Antibody Fv variants against a possible rhodanese-related sulfurtransferase

The target is a possible rhodanese-related sulfurtransferase from Pseudomonadota.

Target sequence: MKKFDELMNVSSEIKNISVDEAKEKLNDPNVQFIDVRDKNSFESETIGNAVNLERGLLEFYLADGSPLENEMFKKNPDKEYIVFCGLGGQSTLATKTMQDMGIKNVKNMTGGMTAWKDKK

Starting Fv, numbered sequentially along each chain: VH: QVQLVQSGAEVKKPGSSVKVSCKASGGKFSYDGFSWVRQAPGQGLEYLGWIVLHTANIKYNEKFKGRVTITADKSTSTAYMELSSLRSEDTAVYYCARSKGGSSTYDPMAYWGQGTMVTVSS VL: DVVMTQSPLSLPVTLGQPASISCRSSQSFPKFLGHILLYWFQQRPGQSPRRLIYKASDRSSGVPDRFSGSGSGTDFTLKISRVEAEDVGVYYCMQNLYSPETFGQGTKLEIK

Folding the sequences together gives this model.
């Protein structure tokens, strides 16, 4: 079985963004936040106008021709997508998935929702 | 008890717009899919589009994309369909329909509103 | 757009006899995550449509067991084992595997 540190080495294969940098982009119309947490977490609290695409269904939201296909990525191919979860672990893997599926400009927000709420 | 109550009948002139509302009760409004379907007199069913709020996924039948706008308001649990540039051939009963258990893909159109007659005449 | 072709378009049936309605997809109709995304609706005279069958063969809540759905590939069937007077109406198949969702043209079931 793959070791956890091997799994998380994908962090070096993606683009990351800090909470501080992500906060500067909160109202940027060319930026879309993607919340990959479950529905209950998203409903409880999320970032700005984030869209909820649960980690477990992510590939089906992205895949061309999927019955669950979300057309935002085709309609907005040049947008910057900032992906987050609770702590940044799941969103690291989700960001890698999105890159591999063909999303040009996607970044993982390190520290996730926890770091976001840890305010200066 | 899931219920869908639509706005009342409308008589419109060609070139105008109509906005039909669909008030939902029961279930979780943001997670369910809301579909719009119309039926011209003596004709079959024709799909217009659907919305799921929590994913921000809105899909239109391309036949109507330039004229149909589908929205929803979580605070009032109401879905809307607006059809613009009305023509006489848009005369139809307009239905909203709701998915069951938040499954817009596997369990679509499980509950239907009573329909809204829209008549377009000069 | 995927065309769903129903036959027959008009179906006169004697009370108590079986009825069968066919629906054919214009393109290949693979399963999505193990499910066939095909549905059947009934519209009684003057009423809103009512869903009878989802996932090709699953009966919606409150639908009598004389209604059954089946099929695979591009060919699907709705069967009524014994037609009752209340079954008069128009029946539509619908698919949501391909965007946009499309309905068949309808089959009008009448009592002879």
């Amino acid at each position: 079985m793959k070791k956890f540190d091997e799994l998380m080495n994908v962090s070096s294969e993606i683009k990351n963004i800090s909470v501080d940098e992500a906060k500067e982009k909160l109202n940027d119309p060319n930026v879309q936040f993607i919340d990959v947490r479950d529905k209950n977490s998203f409903e409880s609290e999320t970032i700005g106008n984030a869209v909820n695409l649960e980690r477990g269904l992510l590939e089906f939201y992205l895949a061309d021709g999927s019955p669950l296909e979300n057309e935002m990525f085709k309609k907005n191919p040049d947008k910057e997508y900032i992906v987050f979860c609770g702590l940044g672990g799941q969103s690291t893997l989700a960001t890698k998935t999105m890159q591999d599926m063909g999303i040009k400009n996607v970044k993982n927000m390190t520290g996730g929702m926890t770091a976001w709420k840890d305010k200066k | 008890q899931v219920q869908l109550v639509q706005s009342g009948a409308e008589v419109k002139k060609p070139g105008s717009s109509v906005k039909v509302s669909c008030k939902a009760s029961g279930g979780k409004f943001s997670y369910d899919g809301f579909s719009w379907v119309r039926q011209a007199p003596g004709q079959g069913l024709e799909y217009l589009g659907w919305i799921v709020l929590h994913t921000a996924n809105i899909k239109y039948n391309e036949k109507f994309k330039g004229r149909v706008t589908i929205t929803a308001d979580k605070s009032t649990s109401t879905a809307y369909m607006e059809l613009s540039s009305l023509r006489s051939e848009d005369t139809a009963v307009y239905y909203c329909a709701r998915s069951k258990g938040g499954s817009s893909t596997y369990d679509p159109m499980a509950y239907w509103g009573q329909g809204t007659m829209v008549t377009v005449s000069s | 757009d995927v065309v769903m072709t129903q036959s027959p378009l008009s179906l006169p049936v004697t009370l108590g006899q079986p009825a069968s309605i066919s629906c054919r997809s214009s393109q290949s109709f693979p399963k999505f995550l193990g499910h066939i995304l095909l549905y059947w609706f009934q519209q009684r005279p003057g009423q809103s449509p009512r869903r009878l069958i989802y996932k090709a063969s699953d009966r919606s809540s409150g639908v009598p067991d004389r209604f059954s759905g089946s099929g695979s590939g591009t060919d699907f069937t709705l069967k009524i084992s014994r037609v009752e007077a209340e079954d008069v109406g128009v029946y539509y198949c619908m698919q949501n595997l391909y965007s946009p969702e499309t309905f068949g043209q309808g089959t009008k079931l009448e009592i002879k």

All structures and outcomes here are computed rather than measured, so every statement about binding is a prediction from a modeled interface.

(1) VL F32I is predicted to diminish binding sharply relative to the starting design. The original phenylalanine, in CDR-L1, rests against P67 and L68 in a target loop. With isoleucine, the Fv cannot be placed reliably on the target, so its new contacts are unknown. A flat ring may fit this nonpolar patch in a way that a branched side chain cannot. The starting design is kept.

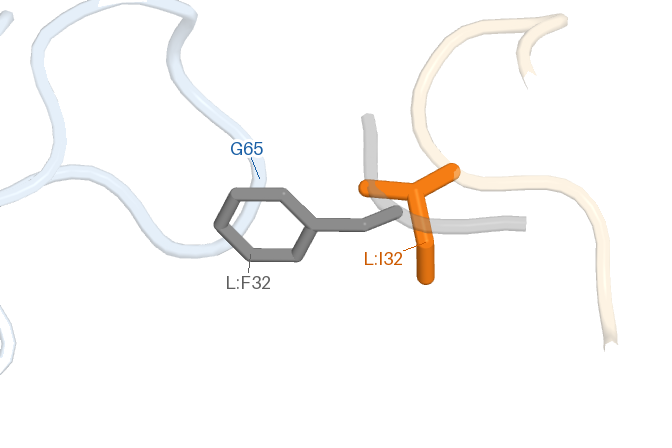
VL F32I near target G65, with the old binder laid onto the new pose, the old side chain in gray, the new one in orange and the target in blue. The close-ups each come from a single predicted structure, whose polar contacts are dashed; the text goes by what most predictions agree on, which may be fewer bonds.

(2) With VL F32W, predicted affinity falls. Tryptophan keeps an aromatic ring at the position that meets target P67 and L68, yet this candidate also lacks a dependable binding geometry. Aromatic character alone appears insufficient, perhaps because the larger indole is hard to accommodate. VL F32 stays.

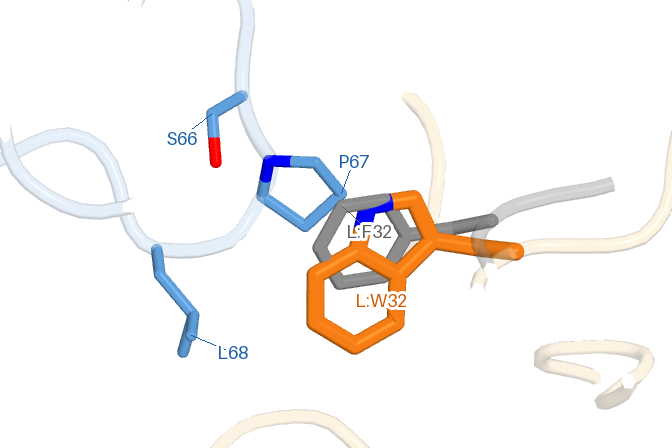
VL F32W beside target S66, P67 and L68.

(3) VH T55Q + Y106F is expected to enhance affinity. In CDR-H2, glutamine keeps the threonine's contacts with target L53 and Y61 and its main-chain hydrogen bond to target N70, while its longer amide side chain adds a hydrogen bond to Y61. VL F32 also gains contact with target F60. VH position 106, in CDR-H3, has no persistent target contact before or after. T55Q is therefore the likelier contributor, although the pair does not separate the effects. Both edits are carried forward.

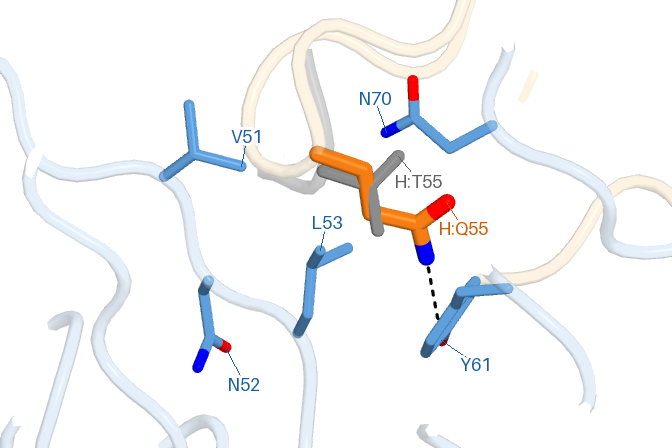
VH T55Q among target V51, N52, L53, Y61 and N70.

(4) VH T105N leaves predicted affinity essentially unchanged. The CDR-H3 threonine lies against target L68, whereas asparagine only grazes it. Meanwhile, VH K59 gains a hydrogen bond to the backbone of target P67, which may offset the reduced packing. The edit is not adopted.

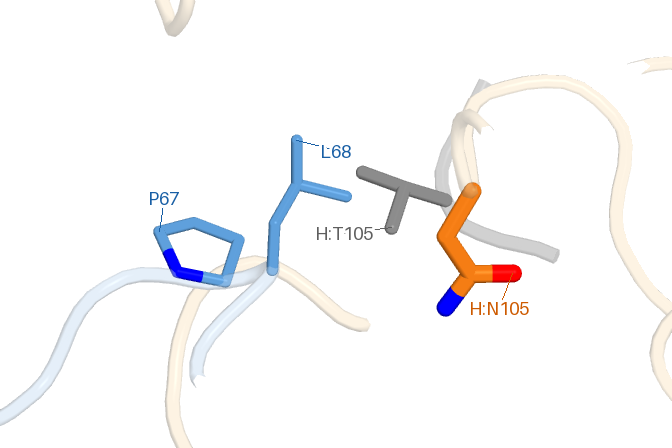
VH T105N next to target P67 and L68.

(5) VH A56E + G102R is expected to hurt. Glutamate at CDR-H2 position 56 still contacts target V51, but brings a charge to a nonpolar side chain that alanine suits. Arginine in CDR-H3 merely brushes target K39 and N40, much as glycine brushes K39. VH T105 gains contact with target P67, while VH Y31 loses a hydrogen bond to the backbone of target E43. Either new charge could be responsible, and neither edit is kept.

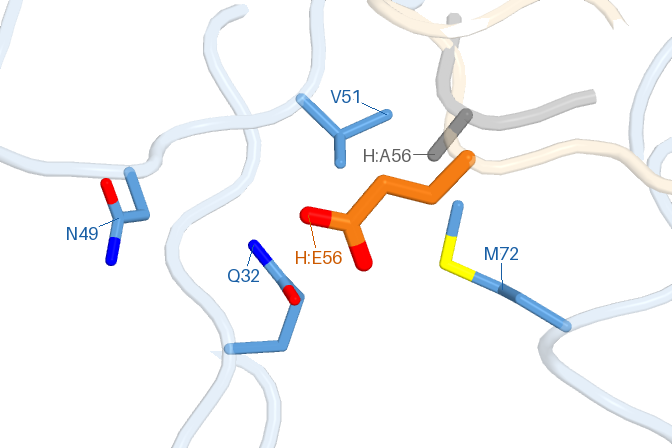
VH A56E with target Q32, N49, V51 and M72.

(6) For VH N57E + G102R, predicted affinity falls steeply. In the best design so far, N57 of CDR-H2 hydrogen-bonds to the backbone of target E69 and sits against target N70, while VH G102 hardly reaches target K39. The candidate yields no trustworthy arrangement of the complex. Glutamate lacks the amide's hydrogen-bond donor, and arginine could be repelled by K39, but the two possibilities cannot be told apart. Both edits are dropped.

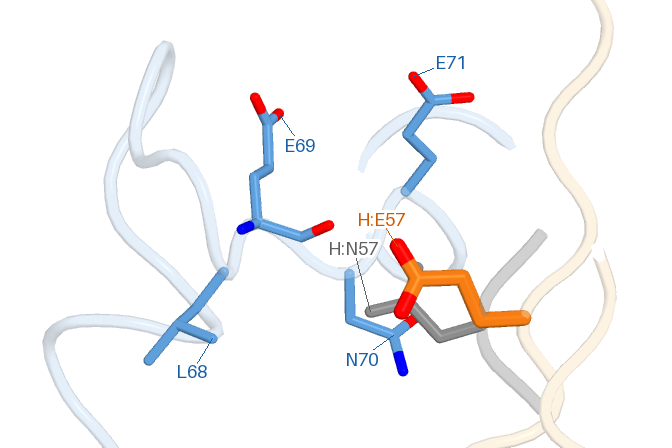
VH N57E alongside target L68, E69, N70 and E71.

(7) VH H54L + A56H is expected to reduce affinity. H54 in CDR-H2 contacts target F42 and N52, and its main chain hydrogen-bonds to that of N52, a strand residue. Leucine instead contacts target K39 and F42, giving up the link to N52. Histidine at VH 56 still meets target V51, but VH K28 loses contact with target E43, and VH Q55 with target L53. The pair may shift how CDR-H2 seats against the strand, and it is set aside.

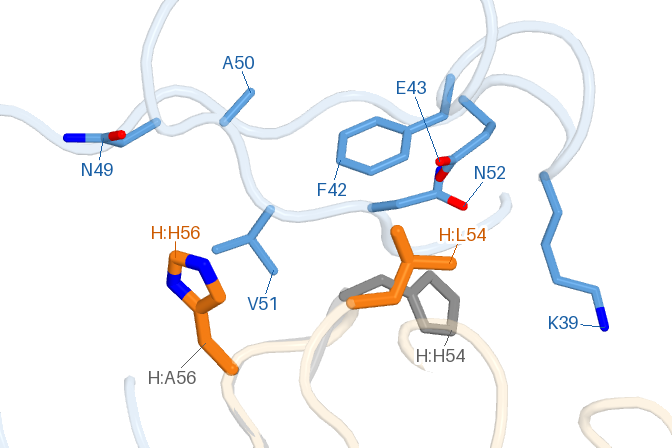
VH H54L + A56H with target K39, F42, E43, N49, A50, V51 and N52.

(8) VH Q55N is predicted to diminish binding. Asparagine preserves the main-chain hydrogen bond to target N70, but loses the packing against target L53 and Y61 and the hydrogen bond to Y61. Elsewhere, VH Y31 trades a hydrogen bond with the target E43 backbone for one with target N52. Because the two amides differ by a single methylene, reach appears to matter here. VH Q55 is retained.

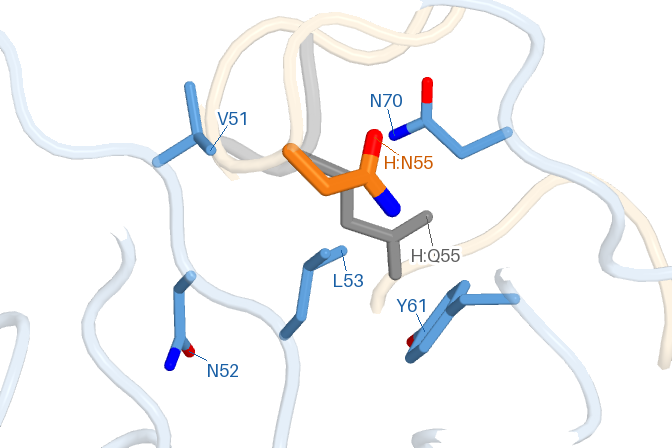
VH Q55N among target V51, N52, L53, Y61 and N70.

(9) Predicted affinity falls with VH N57D. Aspartate stays against target N70 but no longer hydrogen-bonds to the backbone of target E69. It resembles asparagine in shape, so the likely cause is chemical: a carboxylate cannot donate to a backbone carbonyl, and it adds negative charge near target E69 and E71. A new hydrogen bond from the VH I58 main chain to target K75 does not make up the difference. VH N57 stays.

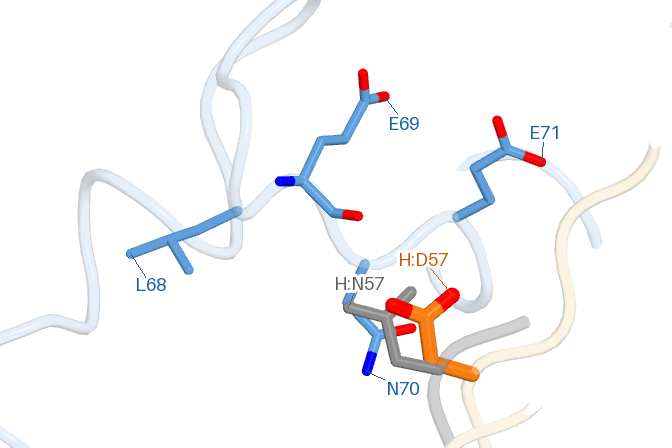
VH N57D alongside target L68, E69, N70 and E71.

(10) VL F32L + L33I is expected to hurt considerably. In the best design so far, VL F32 touches target F60, P67 and L68, and VL L33 also leans on F60. The edited complex is too uncertain for contacts to be assigned. Both replacements remain hydrophobic, which suggests that this patch is sensitive to shape, although each edit's share is unknown. Neither is carried forward.

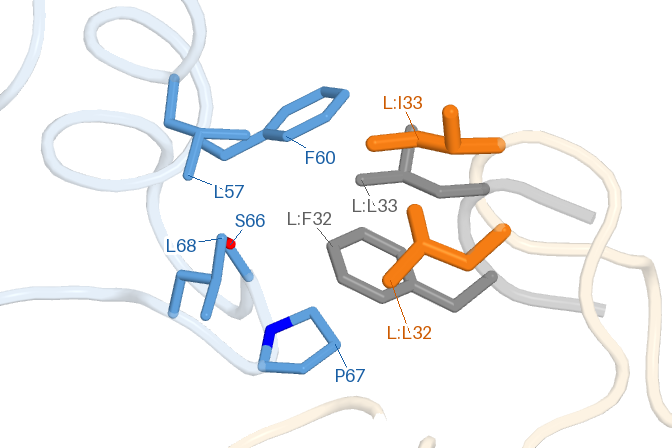
VL F32L + L33I near target L57, F60, S66, P67 and L68.

(11) VL F32L + L37I is predicted to diminish binding greatly. Both original CDR-L1 residues lie against target P67, and F32 also reaches target F60 and L68. Once again, no reliable placement emerges. This candidate shares F32L with the previous one, making loss of the ring a plausible common cause, but the isoleucines could contribute too. The best design so far is unchanged.

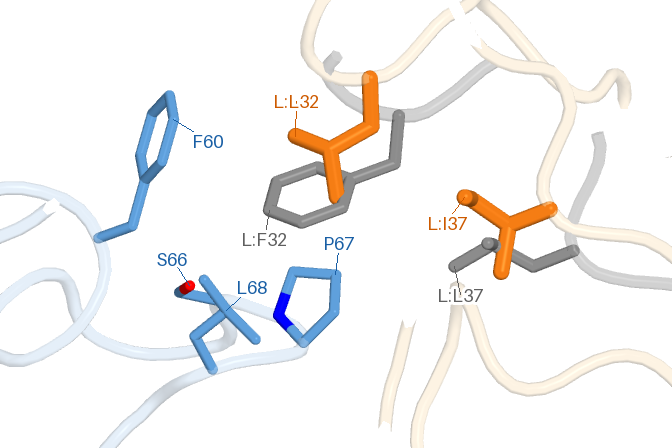
VL F32L + L37I near target F60, S66, P67 and L68.

(12) VH T105V is predicted to boost binding. Valine replaces the threonine hydroxyl with a methyl group and extends the contact from target L68 to P67 as well. VH K59 also gains a hydrogen bond to the P67 backbone. That bond appears with T105N too, without a net benefit, so a better nonpolar match to the proline and leucine is the likelier explanation. The edit joins VH T55Q + Y106F in the best design so far.

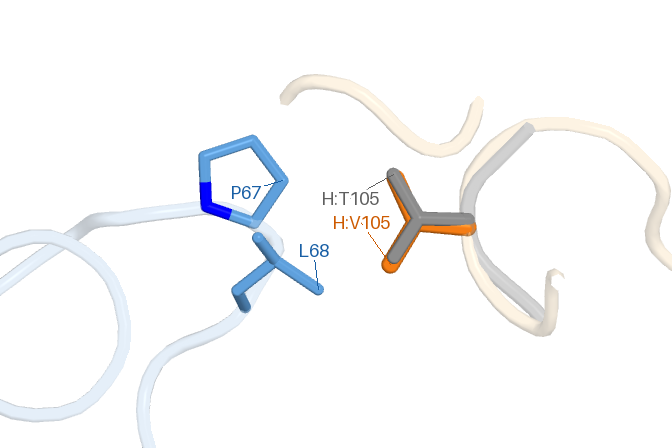
VH T105V next to target P67 and L68.

(13) With VH Y31L, predicted affinity rises. Leucine in CDR-H1 maintains the tyrosine's packing against the target helix residues K39 and E43, while giving up a hydrogen bond to the K39 backbone. New hydrogen bonds form between VH S30 and target E43 and between VH H54 and target N52. The smaller side chain may cover the aliphatic parts of K39 and E43 while letting its neighbors settle closer. This edit is carried forward.

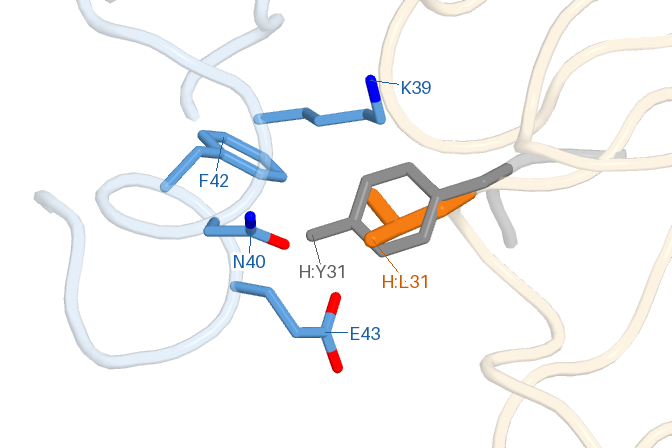
VH Y31L with target K39, N40, F42 and E43.

(14) VL F32L, now made alone, is expected to reduce affinity. Leucine keeps the contact with target P67 but loses those with target F60 and L68. In addition, VL L37 comes away from P67, and VH K59 no longer rests against target E69. Leucine apparently cannot span the patch that the phenyl ring covers. The predicted loss is smaller than in candidates 10 and 11, though the background has since changed. VL F32 is kept.

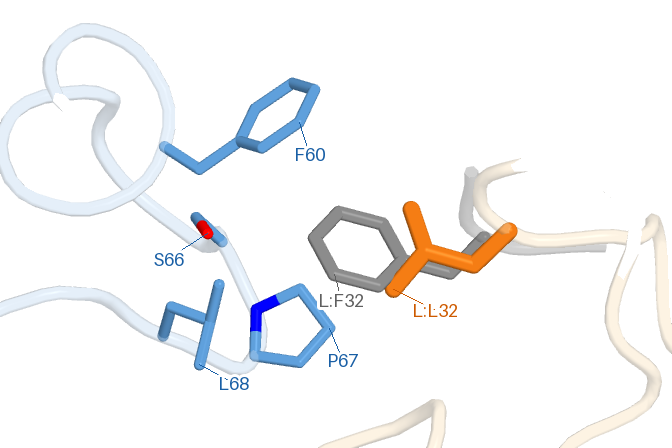
VL F32L beside target F60, S66, P67 and L68.

(15) VH N57R is expected to hurt. In the best design so far, the asparagine contacts target N70, and its hydrogen bond now goes to the backbone of target L68. Arginine spreads across target Y61, L68 and N70 but lacks that bond. VH H54 also loses its side-chain hydrogen bond with target N52, and VH K59 loses both its packing and its hydrogen bond at target E69. Broader contact seems a poor trade for well-placed polar bonds, and the edit is dropped.

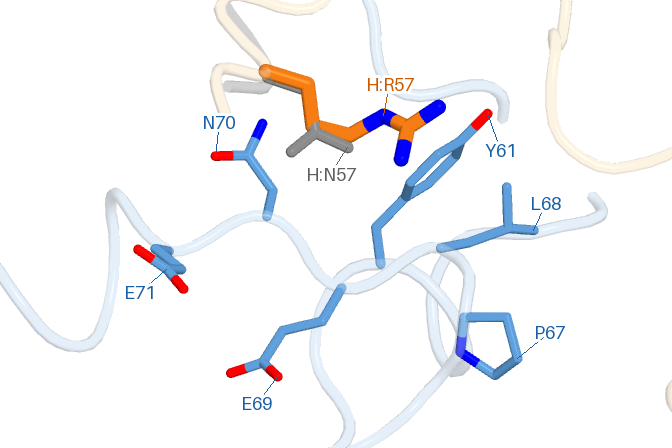
VH N57R with target Y61, P67, L68, E69, N70 and E71.

(16) For VH I58N + G101W, predicted affinity falls sharply. CDR-H2 position 58 loses its marginal contact with target E71. In CDR-H3, where glycine only skims target K39, tryptophan hydrogen-bonds to it through the main chain. VH N57 loses its bond to the target L68 backbone, which may contribute, but these modest contact changes do not explain so large a drop or show which edit causes it. Neither is kept.

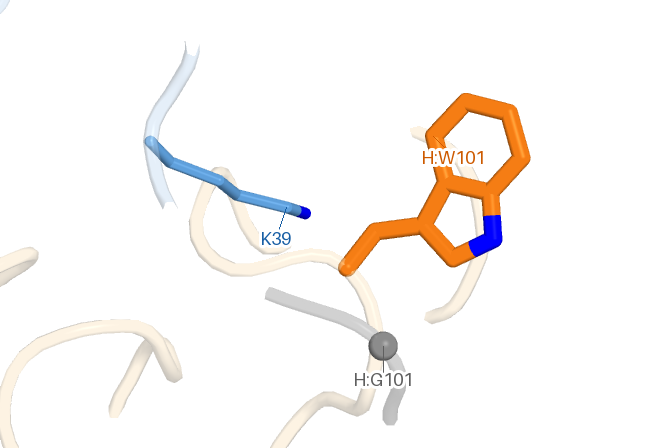
VH G101W near target K39.

The best design overall is candidate 13, which carries VH Y31L + T55Q + T105V + Y106F. It is predicted to bind far better than the starting design, and its interface is modeled with confidence.

Final Fv: VH: QVQLVQSGAEVKKPGSSVKVSCKASGGKFSLDGFSWVRQAPGQGLEYLGWIVLHQANIKYNEKFKGRVTITADKSTSTAYMELSSLRSEDTAVYYCARSKGGSSVFDPMAYWGQGTMVTVSS VL: DVVMTQSPLSLPVTLGQPASISCRSSQSFPKFLGHILLYWFQQRPGQSPRRLIYKASDRSSGVPDRFSGSGSGTDFTLKISRVEAEDVGVYYCMQNLYSPETFGQGTKLEIK

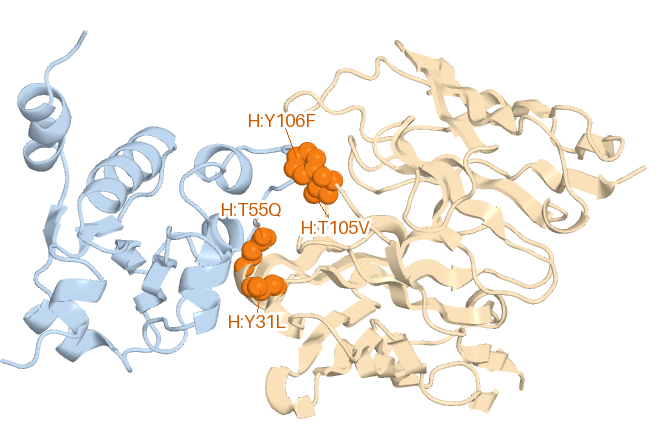
The whole final complex, with the target in pale blue, the binder in pale orange and the side chains that differ from the start as orange spheres.

Against this target, the predictions favor closely fitted nonpolar side chains on the loop patch formed by target F60, P67 and L68. Phenylalanine at VL 32 is preferred to isoleucine, leucine and tryptophan, and valine at VH 105 to threonine and asparagine. VL L33 and L37 complete this surface, although neither is varied alone. At the target helix, leucine is favored over tyrosine at VH 31, and in the final model target E43 also takes a hydrogen bond from VH S30 and a salt bridge from framework residue VH K74.

In CDR-H2, the predictions favor neutral amides of suitable length: glutamine at VH 55 to reach target L53 and Y61, and asparagine at VH 57 to bond with the target loop backbone alongside VH K59. VH H54 and a small A56 are best left against target N52 and V51, though that evidence comes only from paired edits. The changes to avoid are reshaping VL F32, shortening VH Q55, and placing a charge of either sign at VH 57. Bulky replacements for VH G101 and G102 also warrant caution, since they appear only in pairs expected to reduce affinity.